Side-chain substitutions in a minibinder against a Panacea domain protein

The target is the antitoxin SocA-like Panacea domain-containing protein from Fusobacterium necrophorum.

Target sequence: MNKHKKLFKICSMIQTLMPDTENIVKSKSLYIIQAYHLLLYDIPAFEETIEAWMYGPSVEKAVLFFKFPEMYDYSDLSEELKNIITNVCDSLKNIPPHVLVWYMMNLETYKKHWISNKKYKYDAVNYVIPIEEIKKYHKKIYEETGSYFPPLKRMKGD

Starting minibinder, 65 residues: MRYTYEELVRIGKRYGKYDPEFKKRVDIIVEIYEDVDPDDEEMKAILERILERLIEMFRKEMRRR

The two are predicted to dock like this:
């Protein structure tokens, strides 16, 4: 299967589950889906890279897909992946976009790979966030807190 | 759809000569399209529609300038 086809199926399912949600929330859900899938199943949900962009971790091809939305049949995605997507979308669909963006920009994986972003205007460099670093970071969070993602209190410097 | 894929790519490349961000988006669609199974008509149609809408959005932005 074409690797981009799987990503488009995931994006199509996100659109179905969050039809009235802003695109930036849909885009940020991909980092969260990937992190859960890596931690639960030790393989990535999608092969496309996640990059540290100005407003948080992003998958370039998905940003384009959400900008010009289409619908790909996602019925053949695994039940495990569908369950992750469903749970993530249920958690995110009502979060204010600015809160989610702030949260995502404070993840250590994002901060480590972010530099001043000039890509859209001044030739900035975007950094790839390796899946091994995503897995390591969220595993550490789980060992320390019992949750795969850091609590809001911890990120404010508590 | 009014244009073939080849015509859309030609139009996209012409506009892309003068707008690097637009060129990048066209190149992304072309990269994906070239990797699609020749028999996957659904994926090809989806990518063609995306490319057409990208070109239409660019044309509207150029008229406003």
């Amino acid at each position: 299967m074409n690797k981009h086809k799987k990503l488009f199926k995931i994006c199509s399912m996100i659109q179905t589950l969050m039809p009235d949600t802003e695109n930036i929330v849909k885009s940020k859900s991909l980092y969260i889906i990937q992190a859960y899938h890596l931690l639960l199943y030790d393989i990535p949900a999608f092969e496309e890279t996640i990059e540290a962009w100005m407003y948080g971790p992003s998958v370039e091809k998905a940003v384009l897909f959400f900008k010009f939305p289409e619908m790909y049949d996602y019925s053949d995605l695994s039940e495990e992946l569908k369950n992750i997507i469903t749970n993530v979308c249920d958690s995110l669909k009502n979060i204010p976009p600015h809160v989610l963006v702030w949260y995502m920009m404070n993840l250590e994986t994002y901060k480590k790979h972010w530099i001043s972003n000039k890509k859209y205007k001044y030739d900035a460099v975007n950094y790839v966030i390796p899946i091994e670093e995503i897995k390591k970071y969220h595993k550490k969070i789980y060992e320390e807190t019992g949750s795969y993602f850091p609590p809001l209190k911890r990120m404010k410097g508590d | 759809m009014r244009y073939t894929y080849e015509e859309l790519v030609r139009i996209g490349k012409r506009y892309g000569k003068y707008d690097p961000e637009f060129k990048k988006r066209v190149d992304i669609i072309v990269e994906i399209y070239e990797d699609v199974d020749p028999d996957d008509e659904e994926m090809k149609a989806i990518l063609e529609r995306i490319l057409e809408r990208l070109i239409e959005m660019f044309r509207k932005e150029m008229r406003r300038r």

Every structure and every change in binding described here is a computed prediction, not a measurement.

Candidate 1. For E21L+K24R+M43Y, the predicted binding outlook is negative. In the starting binder, Lys24 on helix 2 forms a salt bridge with target Glu60, Met43 on helix 3 rests against target His4, Lys5, Phe8 and Tyr72, and Glu21 has no lasting contact. The variant cannot be placed reliably on the target, so its contacts cannot tell us which substitution is responsible. The starting design remains the current lead.

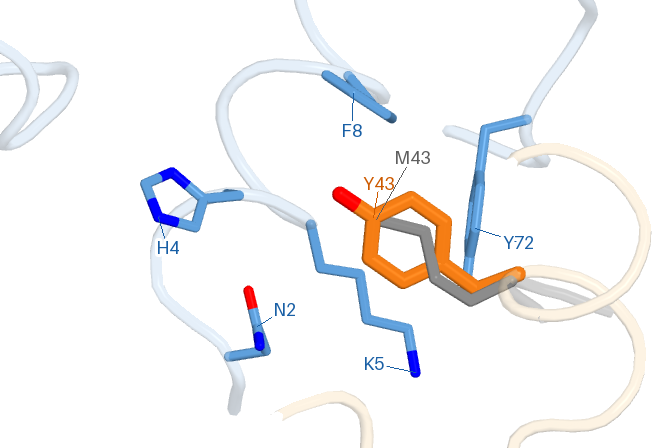
M43Y overlaid on the earlier pose, with the old side chain in gray, the new one in orange, and target Asn2, His4, Lys5, Phe8 and Tyr72 in blue. Each close-up shows one of several predicted models, with close polar atoms joined by dashes; some don't hold up in repeat predictions, and the text doesn't count them.

Candidate 2. As modelled, V36A+E42N+R49A appears to leave the binder worse at binding. Beforehand, its loop residue Val36 grazes target Asn2, while on helix 3 Glu42 leans on target Tyr72 and Arg49 pairs with target Glu70. No dependable pose emerges afterward. Losing the arginine's salt bridge is a plausible cost, though it is not tested alone, and the set is dropped.

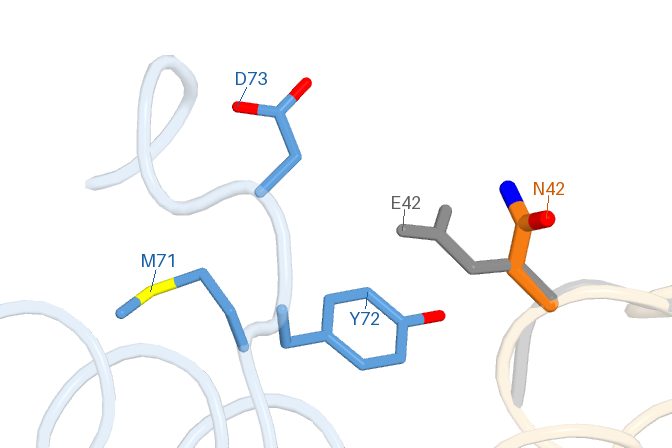
E42N overlaid on the earlier pose, near target Met71, Tyr72 and Asp73.

Candidate 3. Introduced into this binder, E31D+R53N is a predicted setback. Binder Glu31 forms a salt bridge with target Lys61. Binder Arg53 lies against target Phe68, hydrogen-bonds to the backbone of Phe68 and Pro69, and pairs with Glu70. The variant's placement is uncertain, but both replacements are shorter and may fail to reach these partners. Neither is kept.

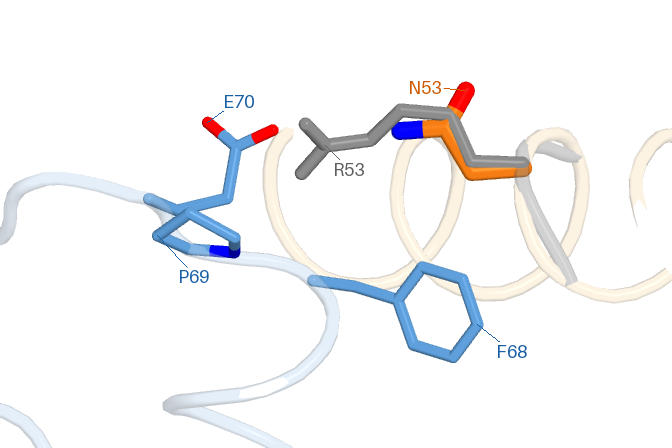
R53N overlaid on the earlier pose, beside target Phe68, Pro69 and Glu70.

Candidate 4. With M43F, computed affinity rises above that of the current lead. Like the methionine, binder Phe43 meets target Lys5, Phe8 and Tyr72, but it touches Asn2 in place of His4. Binder Ile50 also shifts from target Phe68 to Phe8. A rigid ring may fit this partly aromatic patch better than a flexible chain, although tyrosine fared poorly alongside other substitutions. M43F is carried forward.

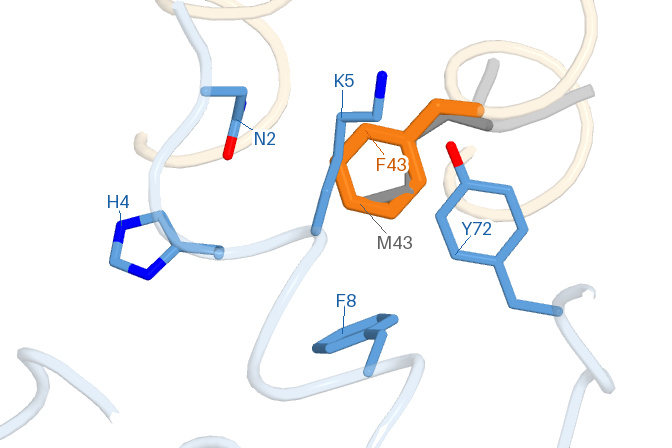
M43F among target Asn2, His4, Lys5, Phe8 and Tyr72.

Candidate 5. R25Q is expected to make a tighter binder. Arg25, on binder helix 2, lies against target Leu64 and Lys67, bringing two positive charges close together. The neutral glutamine only brushes those residues, which suggests that relieving repulsion is worth more than the lost packing. Binder Ile50 also regains target Phe68, and R25Q joins the current lead.

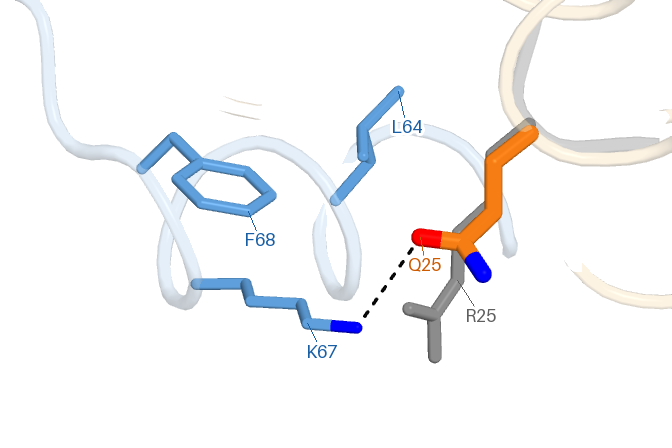
R25Q beside target Leu64, Lys67 and Phe68.

Candidate 6. The predicted change in binding for K24R+M57Q is an increase. Binder Lys24 scarcely reaches target Glu60 in the current lead, whereas the longer arginine forms a salt bridge with it. On helix 3, binder Gln57 keeps the methionine's contact with target Phe68 and gives up Lys67. The salt bridge is an appealing explanation, but the two effects cannot be separated. Both substitutions are kept.

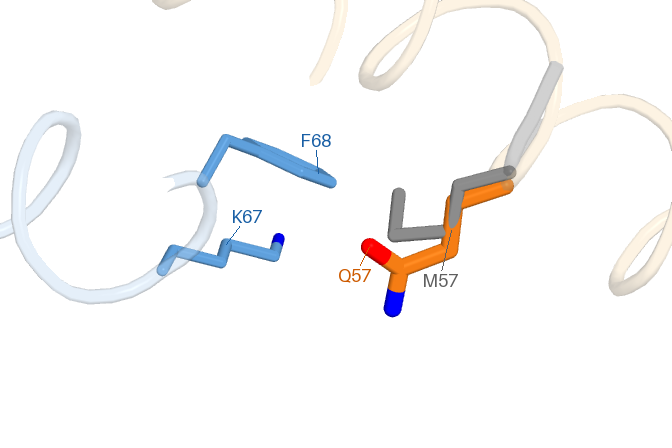
M57Q next to target Lys67 and Phe68.

Candidate 7. For I28L, the modelled outlook is neutral. Ile28, on binder helix 2, sits against target Glu60, Lys61 and Leu64, and leucine retains Glu60 and Lys61. These equally sized hydrophobic side chains seem to do much the same job, and the current lead keeps isoleucine.

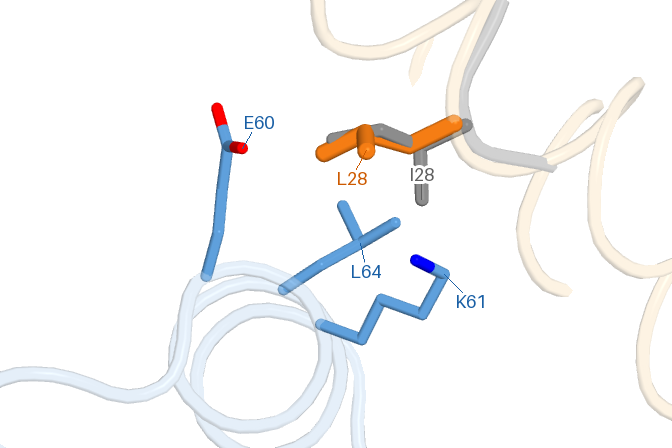
I28L facing target Glu60, Lys61 and Leu64.

Candidate 8. In the prediction, F43Y+R53K leaves the binder far worse at binding, with no trustworthy pose. Tyrosine adds a hydroxyl where binder Phe43 nestles among target His4, Lys5, Phe8 and Tyr72. Lysine preserves the charge of binder Arg53 but lacks the flat guanidinium group of a residue that engages target Phe68, Pro69 and Glu70. Either conservative-looking change could be to blame, and both are discarded.

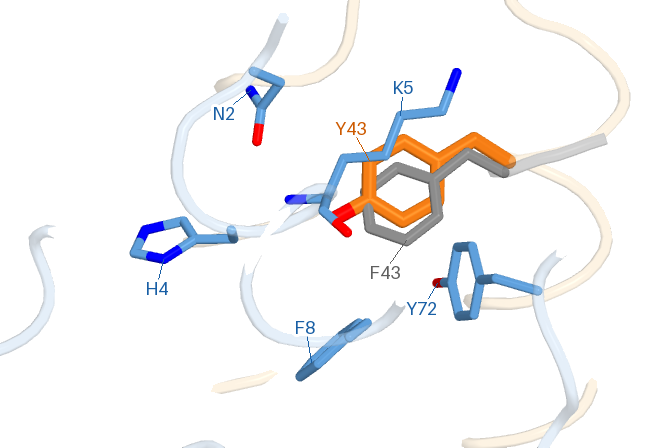
F43Y with target Asn2, His4, Lys5, Phe8 and Tyr72.

Candidate 9. Introducing D35R is a large setback for predicted binding. Asp35, on binder helix 2, has no stable contact in the current lead. With arginine the binder adopts a different pose, in which the new residue touches target His98, Met155 and Lys156 and hydrogen-bonds to His98 and the Lys156 backbone. Positive charge may be unwelcome near the lysine-rich original site. New contacts need not mean a better design, and D35R is dropped.

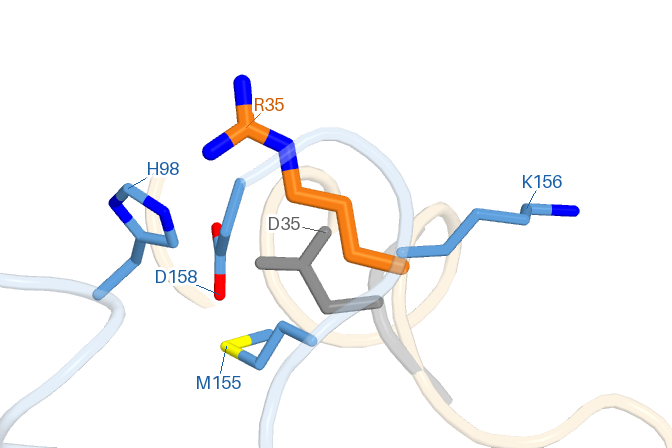
D35R near target His98, Met155, Lys156 and Asp158, with the old binder overlaid on the new pose.

Candidate 10. With K60R, computed affinity roughly matches the current lead's. Neither side chain holds a target contact from this position on binder helix 3, and the charge is unchanged, which probably explains the indifference. Lysine stays.

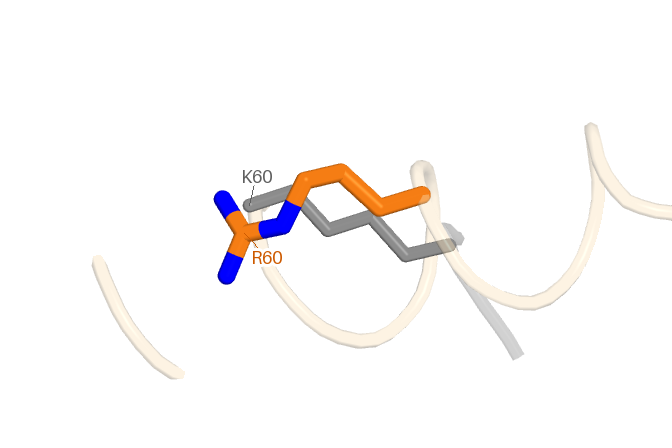
K60R, with no target residue near enough to draw.

Candidate 11. I28K+R53W+Q57F is expected to make a far looser binder. It puts a charge where binder Ile28 meets target Glu60, Lys61 and Leu64, removes binder Arg53's salt bridge to target Glu70, and enlarges binder Gln57 beside target Phe68. No convincing pose remains from which to apportion the damage, and the current lead stands.

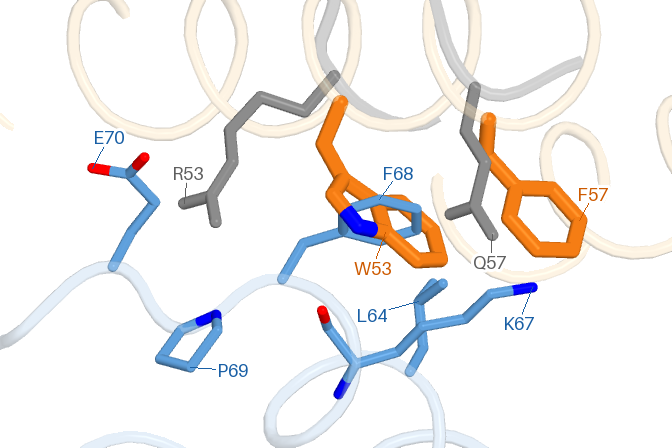
R53W and Q57F overlaid on the earlier pose, near target Leu64, Lys67, Phe68, Pro69 and Glu70.

Candidate 12. For I28L+I46S+I50M, the computed change in binding is a gain. Binder Leu28 keeps the isoleucine's partners. On helix 3, Ile46 had touched target Phe8, Glu70 and Tyr72, and the small serine now hydrogen-bonds to Tyr72. Binder Met50 retains target Phe8 and trades Glu70 for Leu64, a more natural partner for a hydrophobic chain. Elsewhere, binder Asp35 and Arg53 gain packing against target His4 and Pro69 respectively, while binder Glu42 and Leu47 ease away from target Tyr72 and Phe8. Since I28L alone was neutral, the gain probably involves the helix 3 substitutions. All three are carried forward.

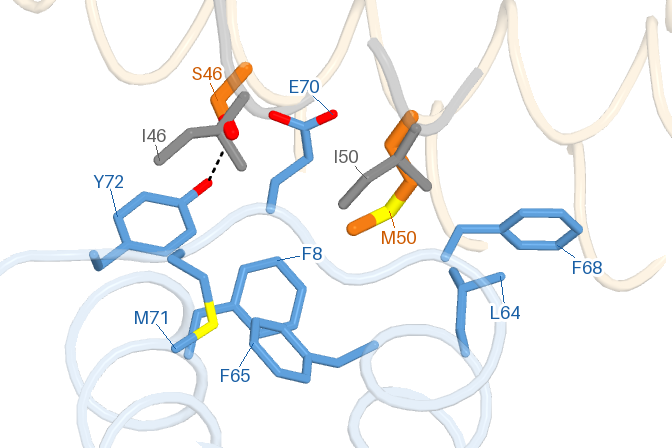
I50M and I46S with target residues including Phe8, Leu64, Glu70 and Tyr72.

Candidate 13. The predicted outlook for L47A is strongly negative. Binder Leu47 only skims target Phe8, alanine loses that touch, and binder Arg53 stops packing against target Pro69. These small changes hardly explain so large a drop, so perhaps the leucine supports the binder's own helical packing. Leu47 stays.

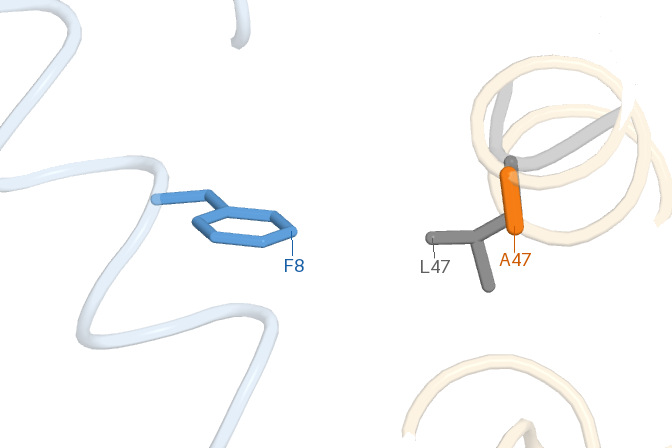
L47A beside target Phe8.

Candidate 14. As modelled, S46T leaves the binder much worse at binding. Binder Ser46 touches and hydrogen-bonds to target Tyr72, whereas threonine rests against Glu70. Binder Leu47 regains target Phe8, but binder Arg53 loses its packing against target Pro69. Threonine branches close to the backbone, like the original isoleucine, and that shape may fit poorly here. Serine is retained.

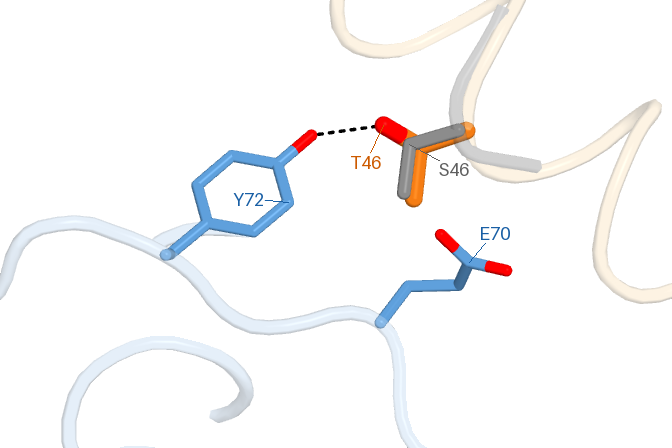
S46T near target Glu70 and Tyr72.

Candidate 15. Placed in the current lead, F43N+L47F is a major predicted setback. Asparagine removes the binder ring that contacts target Asn2, His4, Lys5, Phe8 and Tyr72, while phenylalanine adds bulk where binder Leu47 approaches target Phe8. The variant finds no well-defined position, so lost packing and crowding both remain possible causes. Neither substitution is kept.

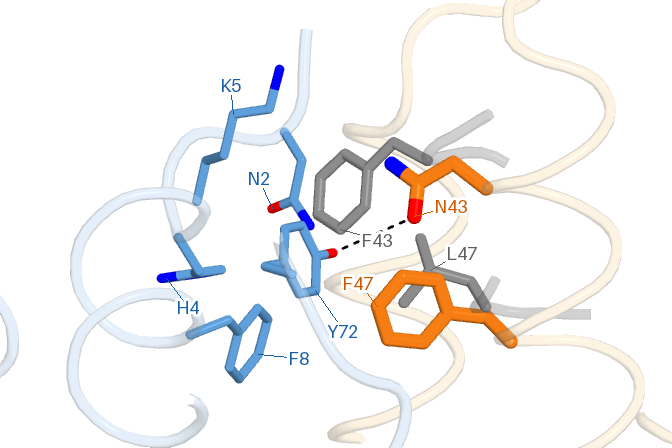
F43N and L47F with target Asn2, His4, Lys5, Phe8 and Tyr72.

Candidate 16. With E34S+V36A+F43H, predicted affinity increases. Binder position 34 has no persistent contact before or after, and position 36 still just grazes target Asn2. Binder His43 gives up target Asn2, His4 and Phe8, keeps Lys5 and Tyr72, and adds a hydrogen bond to Tyr72. Binder Ser46 redirects its hydrogen bond from target Tyr72 to Glu70, binder Gln25 gains one to target Lys67, and binder Arg53 loses packing against target Pro69. A compact polar ring may enable this rearrangement, though histidine is not tested alone. All three enter the current lead.

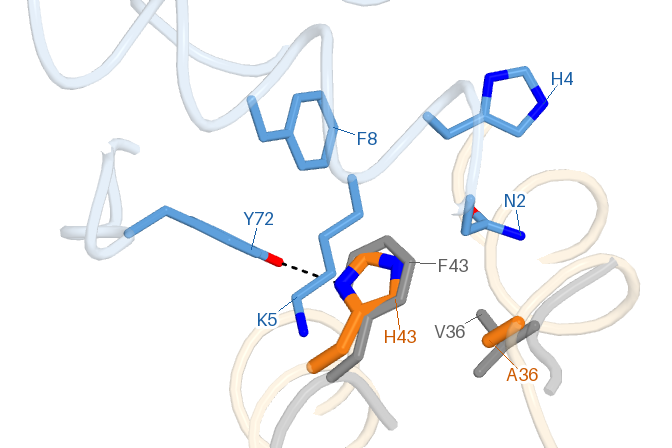
F43H and V36A with target Asn2, His4, Lys5, Phe8 and Tyr72.

Candidate 17. D35K is expected to make a looser binder. Binder Asp35 now has a backbone hydrogen bond with target Asn2, and both touches and hydrogen-bonds to His4. Lysine merely brushes target Lys3 and His4. Binder Ser46 also loses target Glu70, and binder Arg53 loses its hydrogen bond to the target's Phe68 backbone. As with arginine, positive charge seems ill suited to this position, and D35K is dropped.

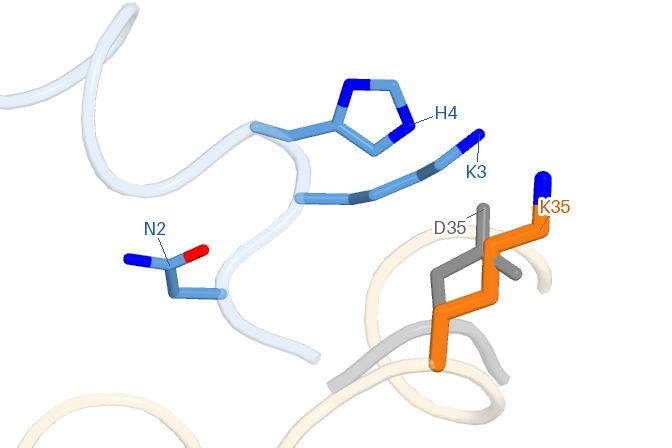
D35K beside target Asn2, Lys3 and His4.

The best design overall is candidate 16, which carries K24R+R25Q+I28L+E34S+V36A+M43H+I46S+I50M+M57Q. It is predicted to bind far better than the start, with a confidently modelled interface.

Final sequence: MRYTYEELVRIGKRYGKYDPEFKRQVDLIVEIYSDADPDDEEHKASLERMLERLIEQFRKEMRRR

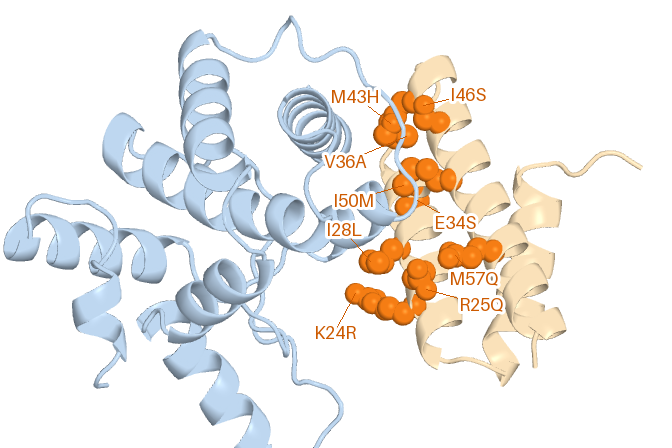
The final complex, with the target in pale blue, the binder in pale orange, and side chains that differ from the start as orange spheres.

Against this target, the predictions favor a hydrophobic center bordered by matched charges. Binder Leu28, Ile29, Ile32, Met50 and Leu54 cover target Phe8, Leu64 and Phe68, with binder Gln57 also against Phe68. Around them, binder Arg24 pairs with target Glu60, binder Glu31 and Asp40 with target Lys61 and Lys5, and binder Arg49 and Arg53 with target Glu70. Arg53 also bonds to the target backbone, and every candidate replacing it fares worse, though always with other substitutions present.

At the binder's other polar positions, the predictions favor neutral glutamine at 25, aspartate at 35 and a small, unbranched serine at 46. Position 43 does best with a compact ring, histidine or phenylalanine, while the combinations containing tyrosine or asparagine there do poorly. The predictions argue against positive charge at binder positions 25 and 35, threonine at 46, and trimming Leu47 to alanine, however little of the target it appears to touch.